User: The target is bacterial serine acetyltransferase.

Target sequence: MSQARVSATEPDWARERCHGFWDPSRRLLRSIRRFQSWRAKGIPLRWLKGYWVLQHRFWSAITGADIPLNARVGGGLVLPHPNGIVIHPGAVLGPNCMIFQQVTIGAGGSKPGVPTIGGHVDVGAGAKILGGITIGDHARIGANAVVLIDVPPGATAVGVPARVLAKSADQNSS

Starting minibinder: SEQEFVDMARDIRPMANATDSHEYLRLFLEVAREILAEARRRGLSPETIRFIQEVIRELERRLQ

This is the structural model for those sequences.
């Protein structure tokens, strides 16, 4: 079994550690984390508007990602190519997700609301996860998939509209 | 903490160096001035105050 198995519940904060100054995706995430930390400490909003809001605005412009300061995203998020990512402020992501470029997580699906996404979910480039659906822990979303239905834990969803494929255990038995 | 103020001010330099936008430079300057005002209210060390002032002067020079 691989030593690289990623937890769905315990955030690996090292995944968000900036490597030098010019690490735009991680700098963007840091601005979000620091803003939320300062707000939790009760530091006046005027203070927070100054520094971390400006950091967030700057790195949003550089990355081309639209991830709000109040995003509810678990730790250990990895954005290999942040451009074109849009995450609705009402969406929830668990720890240790990986989100590729041009991914939309938002409203407008078959079910009212916005998605709830578990931990260690990998979302392929261009995927759209829409509506009040649930994506289970360890799920994998194929590139350009349009996901309008729940995805069970460990499952893979692909296609337009996305269909859920057999789990990896089923793959072993076939 | 006093180191947190130093770190915030220090990070402004490379962000400012990464842009030619006077609009961003003016925003960085505004934020640096807020950092200075709060550092003074908290009575941070003269070294920290001088460091933040230097960052402000650098931004002012870029906007001339």
């Amino acid at each position: 079994m691989s030593q690289a198995r990623v937890s769905a519940t315990e955030p690996d904060w090292a995944r968000e550690r900036c490597h030098g100054f010019w690490d735009p995706s991680r700098r963007l995430l840091r601005s979000i984390r620091r803003f939320q930390s300062w707000r939790a400490k009760g530091i006046p909003l005027r203070w927070l508007k100054g520094y971390w809001v400006l950091q967030h605005r700057f790195w949003s412009a550089i990355t081309g990602a639209d991830i709000p300061l109040n995003a509810r995203v678990g730790g250990g998020l990895v954005l290999p190519h942040p451009n074109g990512i849009v995450i609705h402020p009402g969406a929830v992501l668990g720890p240790n997700c990986m989100i590729f470029q041009q991914v939309t997580i938002g409203a407008g699906g078959s079910k009212p609301g916005v998605p709830t996404i578990g931990g260690h979910v990998d979302v392929g480039a261009g995927a759209k996860i829409l509506g009040g659906i649930t994506i289970g822990d360890h799920a994998r979303i194929g590139a350009n998939a349009v996901v309008l239905i729940d995805v069970p834990p460990g499952a893979t969803a692909v296609g337009v509209p996305a269909r859920v494929l057999a789990k990896s255990a089923d793959q072993n038995s076939s | 903490s006093e180191q947190e103020f130093v770190d915030m001010a220090r990070d402004i330099r490379p962000m400012a160096n990464a842009t030619d936008s006077h609009e961003y430079l003016r925003l960085f300057l505004e934020v640096a001035r807020e950092i200075l005002a709060e550092a003074r209210r908290r009575g941070l060390s003269p070294e920290t105050i001088r460091f933040i002032q230097e960052v402000i002067r650098e931004l002012e020079r870029r906007l001339q």

All structures and binding outcomes here are computed predictions, not measurements.

Should I prioritize Tyr24Phe when choosing which binders to make?

Expert: Yes, predicted binding rises sharply, and this mutant becomes the template. In the binder's second helix, Tyr24 rests against the target's Leu54 and Phe58. Phenylalanine keeps both and also reaches target Arg57 and Ala61. Losing the hydroxyl probably lets the ring settle better into this largely nonpolar patch.

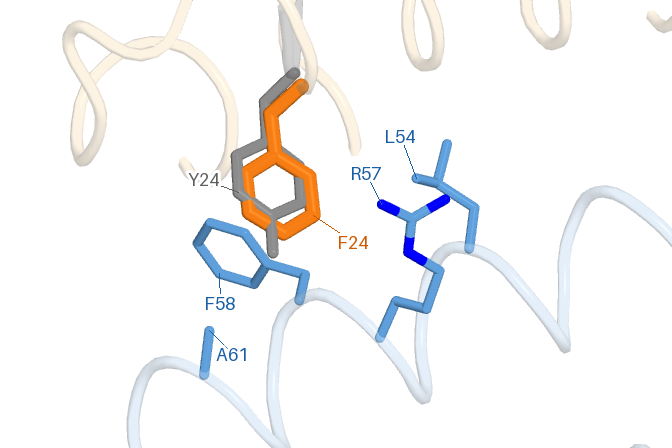
Tyr24Phe, with the old side chain in gray, the new one in orange, and target Leu54, Arg57, Phe58 and Ala61 in blue. Dashes in these pictures mark polar contacts in a single prediction; some don't hold up in repeat predictions, and the text doesn't count them.

User: Is the Leu27Pro mutant a stronger binder than the template?

Expert: No, it is predicted to be weaker, so Leu27 stays. Proline still touches target Leu54, but binder Phe24 loses that residue, and binder Asp11 loses target Phe21. Proline lacks a backbone amide hydrogen and may distort the second helix.

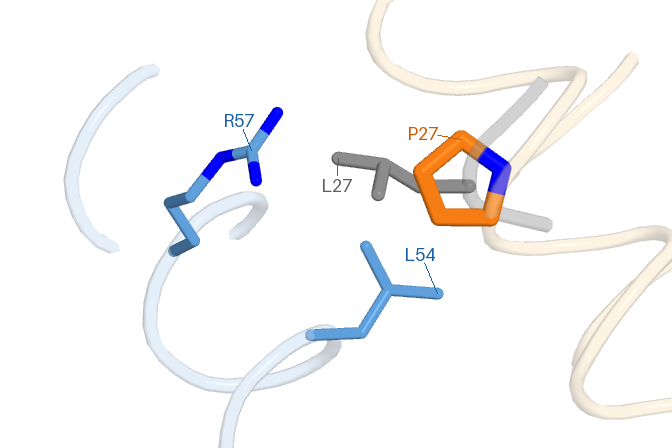
Leu27Pro beside target Leu54 and Arg57.

User: Assess whether Phe28Val damages binding to the target.

Expert: It does; modelled binding suffers badly, and the template stands. Phe28, in the binder's second helix, covers target Leu54 and Phe58, whereas valine reaches only Leu54. Binder Ala18 also shifts from target Trp22 to Phe58, and binder Phe24 leaves target Ala61. Valine seems too short to span the patch.

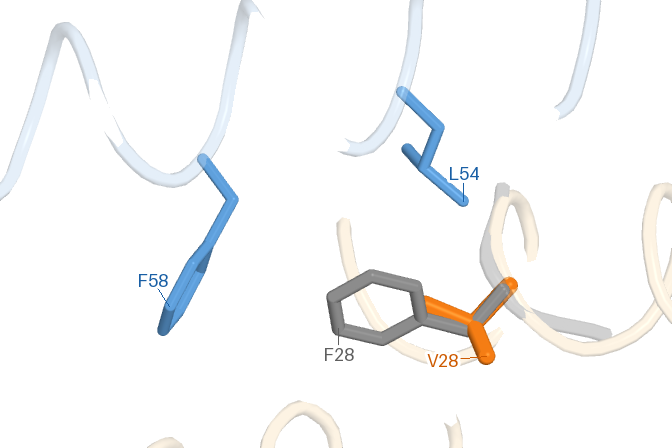
Phe28Val with target Leu54 and Phe58.

User: Does the Glu34Ser mutant lose affinity for the target?

Expert: No, predicted affinity is preserved, and the template keeps Glu34. This second-helix glutamate lies against target Trp47, which serine only grazes, so the contact appears to contribute little.

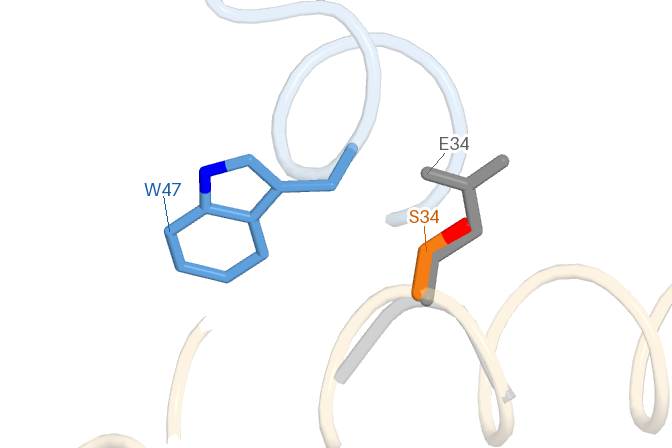
Glu34Ser near target Trp47.

User: Should I prioritize Phe24Leu?

Expert: No, deprioritize it; predicted binding falls steeply. Leucine has no steady hold on the target patch of Leu54, Arg57, Phe58 and Ala61. Among other shifts, binder Phe28 loses target Phe58, suggesting that the Phe24 ring also helps seat its neighbors.

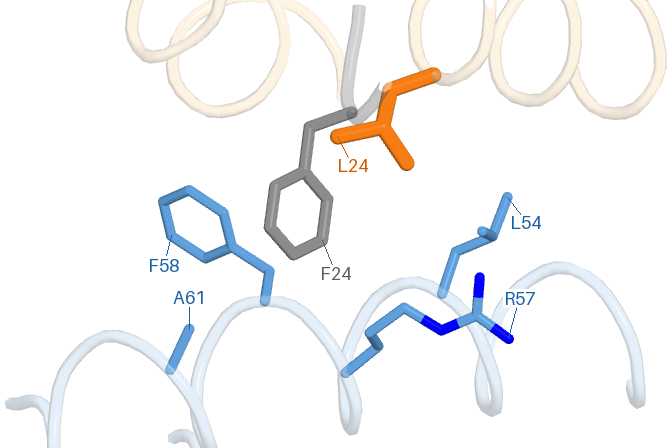
Phe24Leu with target Leu54, Arg57, Phe58 and Ala61.

User: Does Phe28Met make a stronger binder than the template?

Expert: Yes, it is predicted to be stronger, and it joins Phe24 in the template. Methionine touches target Leu54 and Phe58 just as the ring does. Target Leu54 now meets binder Met15 instead of Phe24, and binder Asp11 leaves target Phe21. A flexible chain may fit this surface more comfortably, though the contacts alone don't establish why.

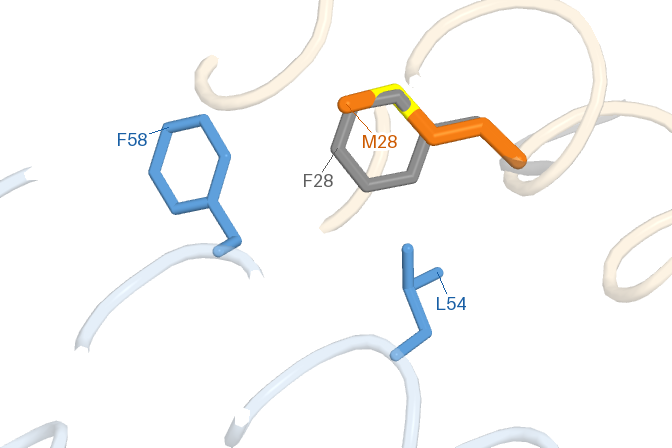
Phe28Met beside target Leu54 and Phe58.

User: Assess whether Gln64Ala damages binding.

Expert: It doesn't; computed binding is stable. This is the binder's last residue, and neither side chain makes lasting contact with the target. Gln64 stays.

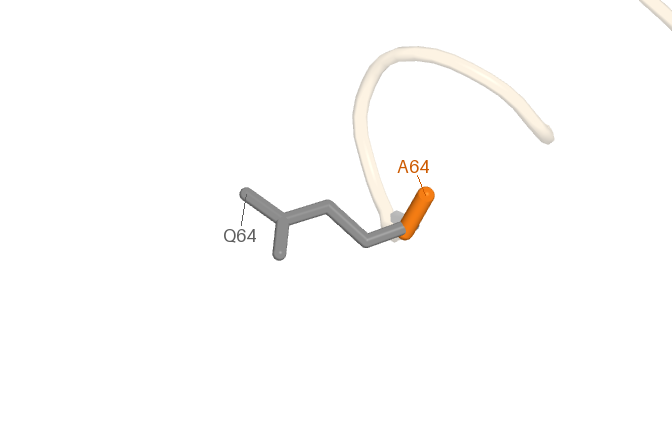
Gln64Ala, with no target residue close enough to draw.

User: Does the Met8Gln mutant lose affinity?

Expert: Yes, a large loss is predicted, so Met8 is kept. From the binder's first helix, methionine nestles against target Trp47, Leu48 and Tyr51. With glutamine, the binder cannot be placed reliably. The side chains are similar in length, so the likely problem is a polar amide in a greasy site.

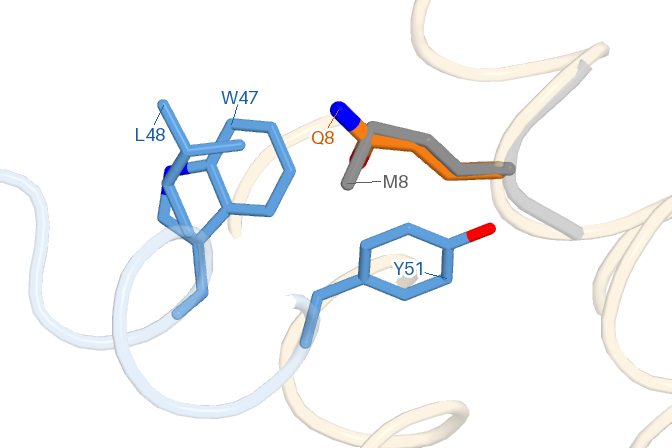
Met8Gln laid onto the template's pose, with target Trp47, Leu48 and Tyr51.

User: Is Pro14Asn a substitution to prioritize?

Expert: Yes, predicted binding rises, and Asn14 enters the template. Both residues touch target Phe21. Elsewhere, binder Asp11 gains a hydrogen bond to target Tyr51, while binder Glu34 leaves target Trp47. Removing proline may relax the first helix and position Asp11 better.

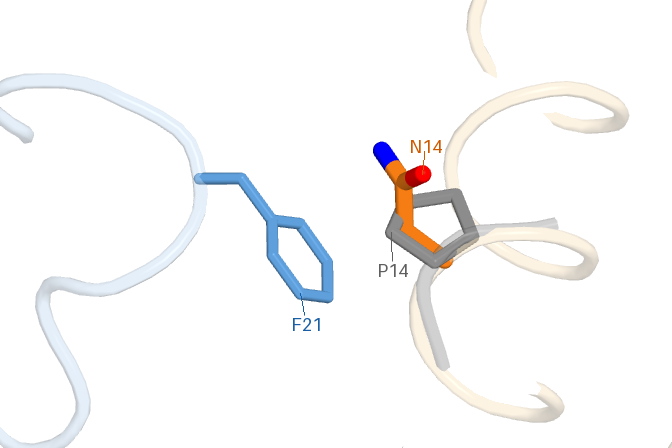
Pro14Asn next to target Phe21.

User: Is the Arg42Met mutant stronger than the template?

Expert: No, the two are predicted to be equivalent, and Arg42 stays. This second-helix arginine only brushes target Leu45 and Trp47, and methionine finds no stable contact, so the position looks peripheral.

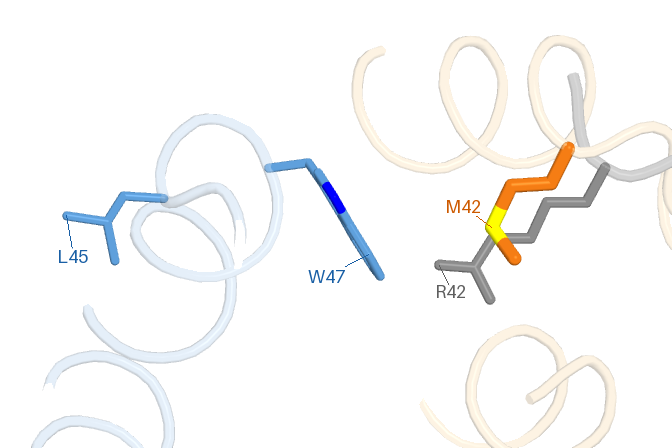
Arg42Met near target Leu45 and Trp47.

User: Assess whether Met28Ile damages binding.

Expert: It does; predicted binding suffers greatly, so Met28 remains. Isoleucine keeps target Leu54 but loses Phe58, as valine does. Both branch close to the backbone and apparently lack the reach of methionine or phenylalanine, so being hydrophobic is not enough here.

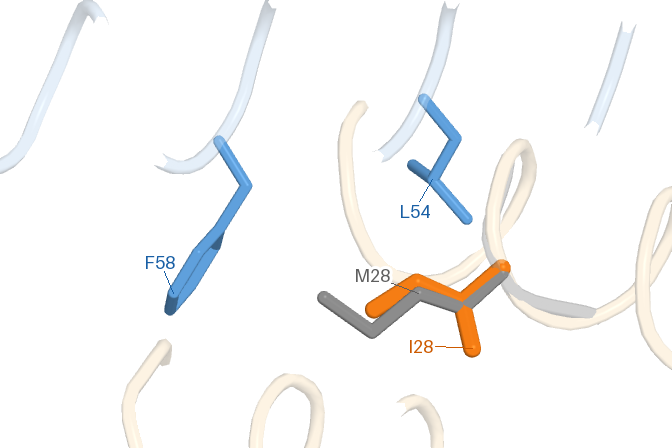
Met28Ile with target Leu54 and Phe58.

User: Does Glu38Arg cost affinity?

Expert: Yes, modelled affinity drops, and Glu38 is retained. Either side chain lies against target Trp47, but with arginine, binder Ile35, a turn earlier in the second helix, loses its own contact with that ring. The longer, positive side chain may disturb the local packing.

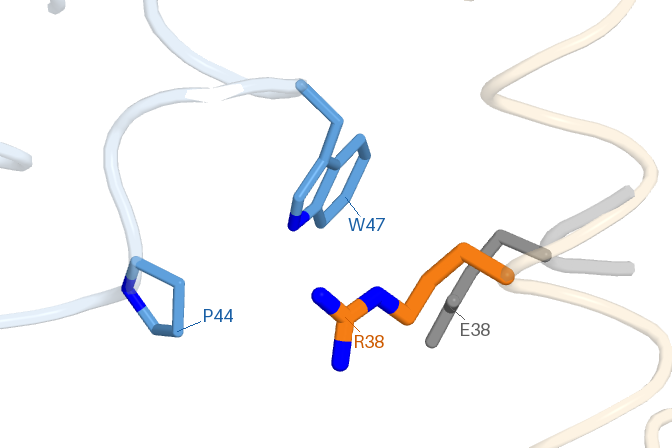
Glu38Arg beside target Pro44 and Trp47.

User: Should I prioritize Asn14Met?

Expert: There is no particular reason to; predicted binding is unchanged, and Asn14 stays. Methionine also touches target Phe21, and binder Glu34 regains target Trp47. A greasier side chain seems to add nothing here.

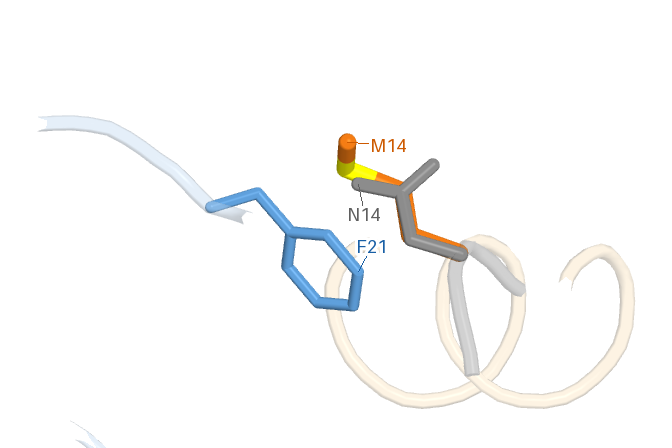
Asn14Met next to target Phe21.

User: Is the Met15Tyr mutant a stronger binder than the template?

Expert: No, it is predicted to be far weaker, so Met15 is kept. This first-helix methionine sits among target Phe21, Leu54, Gln55 and Phe58. The mutant yields no trustworthy bound arrangement, perhaps because a rigid, hydroxyl-bearing ring cannot fit where a flexible chain does.

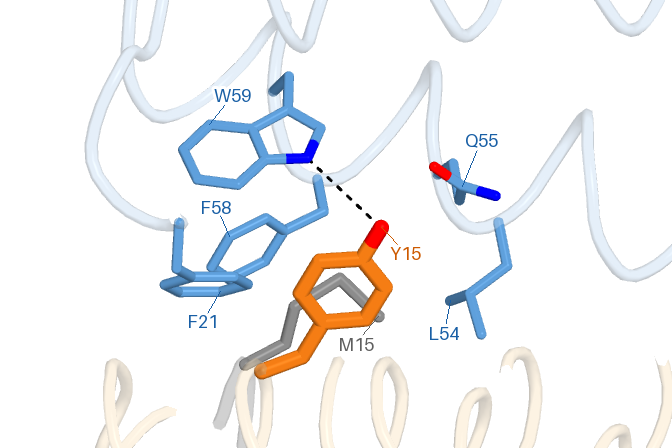
Met15Tyr with target Phe21, Leu54, Gln55, Phe58 and Trp59.

User: Assess whether Ile12Phe harms binding.

Expert: It doesn't; computed binding holds steady, and Ile12 stays. Both side chains meet target Tyr51 from the first helix. Binder Ala18 replaces Thr19 against target Phe58, and binder Phe24 replaces Met15 against target Leu54 while leaving Ala61. These exchanges may simply cancel.

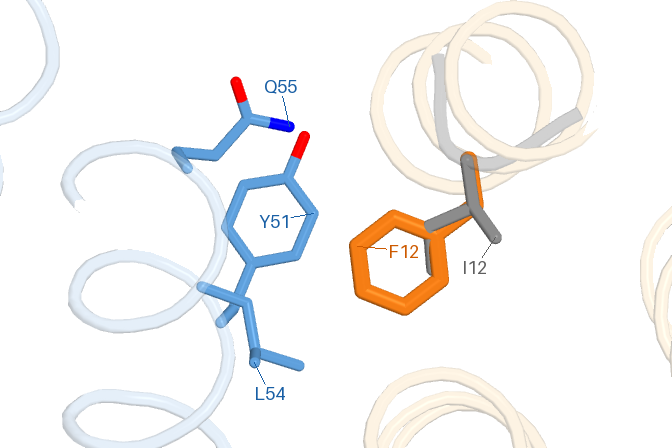
Ile12Phe beside target Tyr51, Leu54 and Gln55.

User: Does the Ile12Trp mutant lose affinity?

Expert: No, affinity is expected to be preserved, and the template is unchanged. Tryptophan extends beyond target Tyr51 to Leu54 and Gln55. Among other rearrangements, however, binder Asp11 loses its hydrogen bond to target Tyr51, and binder Met15 loses target Leu54. The bigger ring seems to gain contact partly at its neighbors' expense.

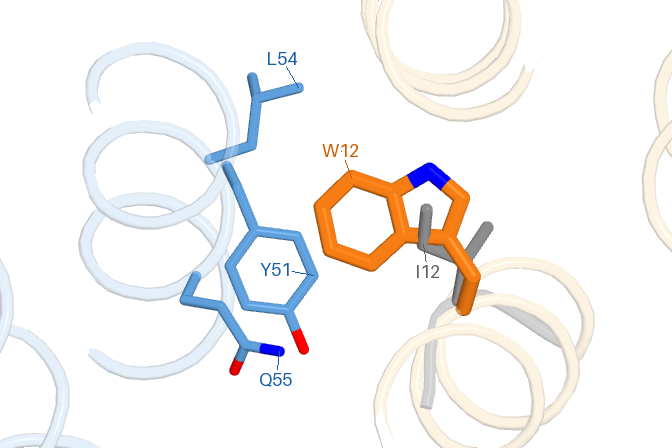
Ile12Trp with target Tyr51, Leu54 and Gln55.

User: Should Asp11Phe be a priority?

Expert: No, predicted binding falls sharply, so Asp11 remains. This first-helix aspartate forms a salt bridge with target Arg27 and a hydrogen bond with target Tyr51. A phenylalanine side chain can make neither, which plausibly explains why the mutant has no dependable placement on the target.

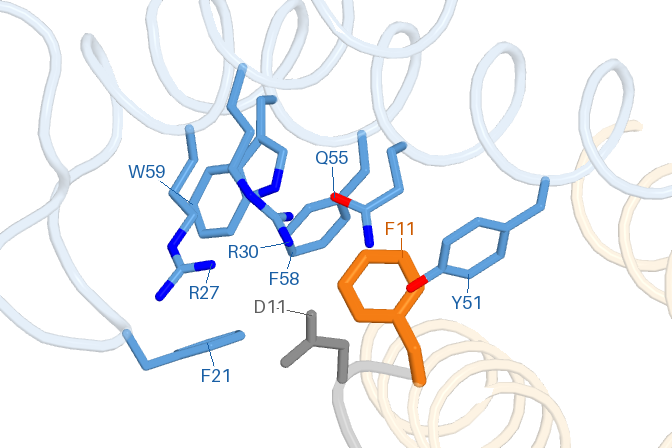
Asp11Phe among target residues including Phe21, Arg27, Arg30 and Tyr51.

User: Does the Asn14Arg mutant bind more strongly than the template?

Expert: No, it is predicted to be equivalent, and Asn14 is retained. Arginine keeps the contact with target Phe21. Since asparagine, methionine and arginine fare alike, the earlier gain probably comes from removing proline.

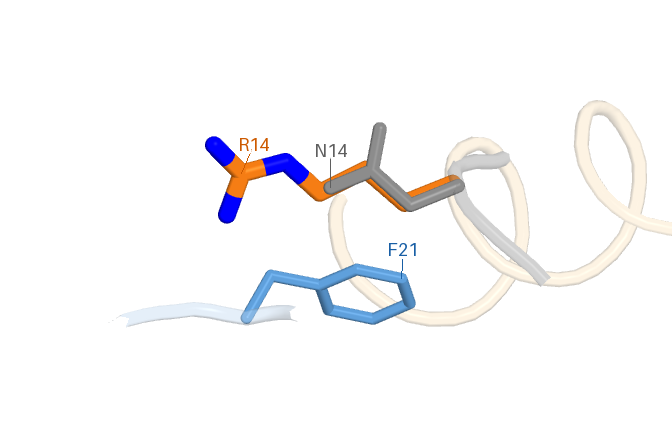
Asn14Arg next to target Phe21.

User: Assess whether Phe24Ala damages binding.

Expert: It does; modelled binding suffers, and Phe24 stays. Alanine gives up the ring's contacts with target Arg57, Phe58 and Ala61, and binder Thr19 also loses target Phe58. The drop is milder than with leucine, but the templates differ, and the contacts don't explain the gap.

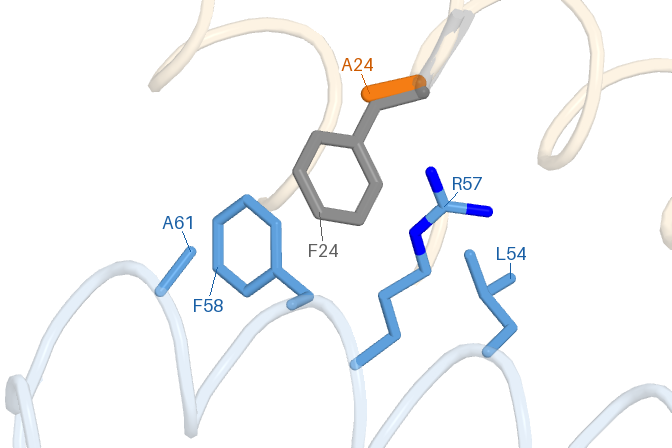
Phe24Ala with target Leu54, Arg57, Phe58 and Ala61.

User: Which design is best overall?

Expert: It is the template carrying Pro14Asn, Tyr24Phe and Phe28Met, which is predicted to bind far better than the starting design.

Its sequence: SEQEFVDMARDIRNMANATDSHEFLRLMLEVAREILAEARRRGLSPETIRFIQEVIRELERRLQ

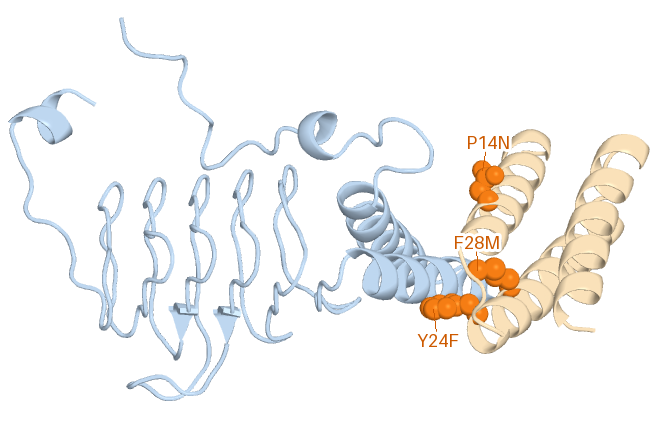
The whole final complex, with the target in pale blue, the binder in pale orange, and the side chains that differ from the start as orange spheres.

User: What does this target want from a binder?

Expert: The predictions favor a mostly hydrophobic face across two helices, with one charged anchor. The target patch around Leu54 and Phe58 prefers phenylalanine at binder position 24, over tyrosine, leucine or alanine. At binder position 28 it prefers a side chain that reaches target Phe58, with methionine ahead of phenylalanine, and valine and isoleucine far behind.

On the binder's first helix, they favor flexible, nonpolar Met8 against target Trp47 and Tyr51, and Met15 between target Phe21 and Phe58. Binder Asp11 supplies the anchor to target Arg27 and Tyr51. Each of those preferences rests on a single substitution, warning against a polar amide at 8 or an aromatic ring at 11 or 15.

Binder positions 12, 34, 42 and 64 tolerate the replacements tried, as does 14 once proline is gone, but none of those replacements brings a further predicted gain. The predictions also favor keeping proline out of helical positions 14 and 27, and arginine out of position 38, beside target Trp47.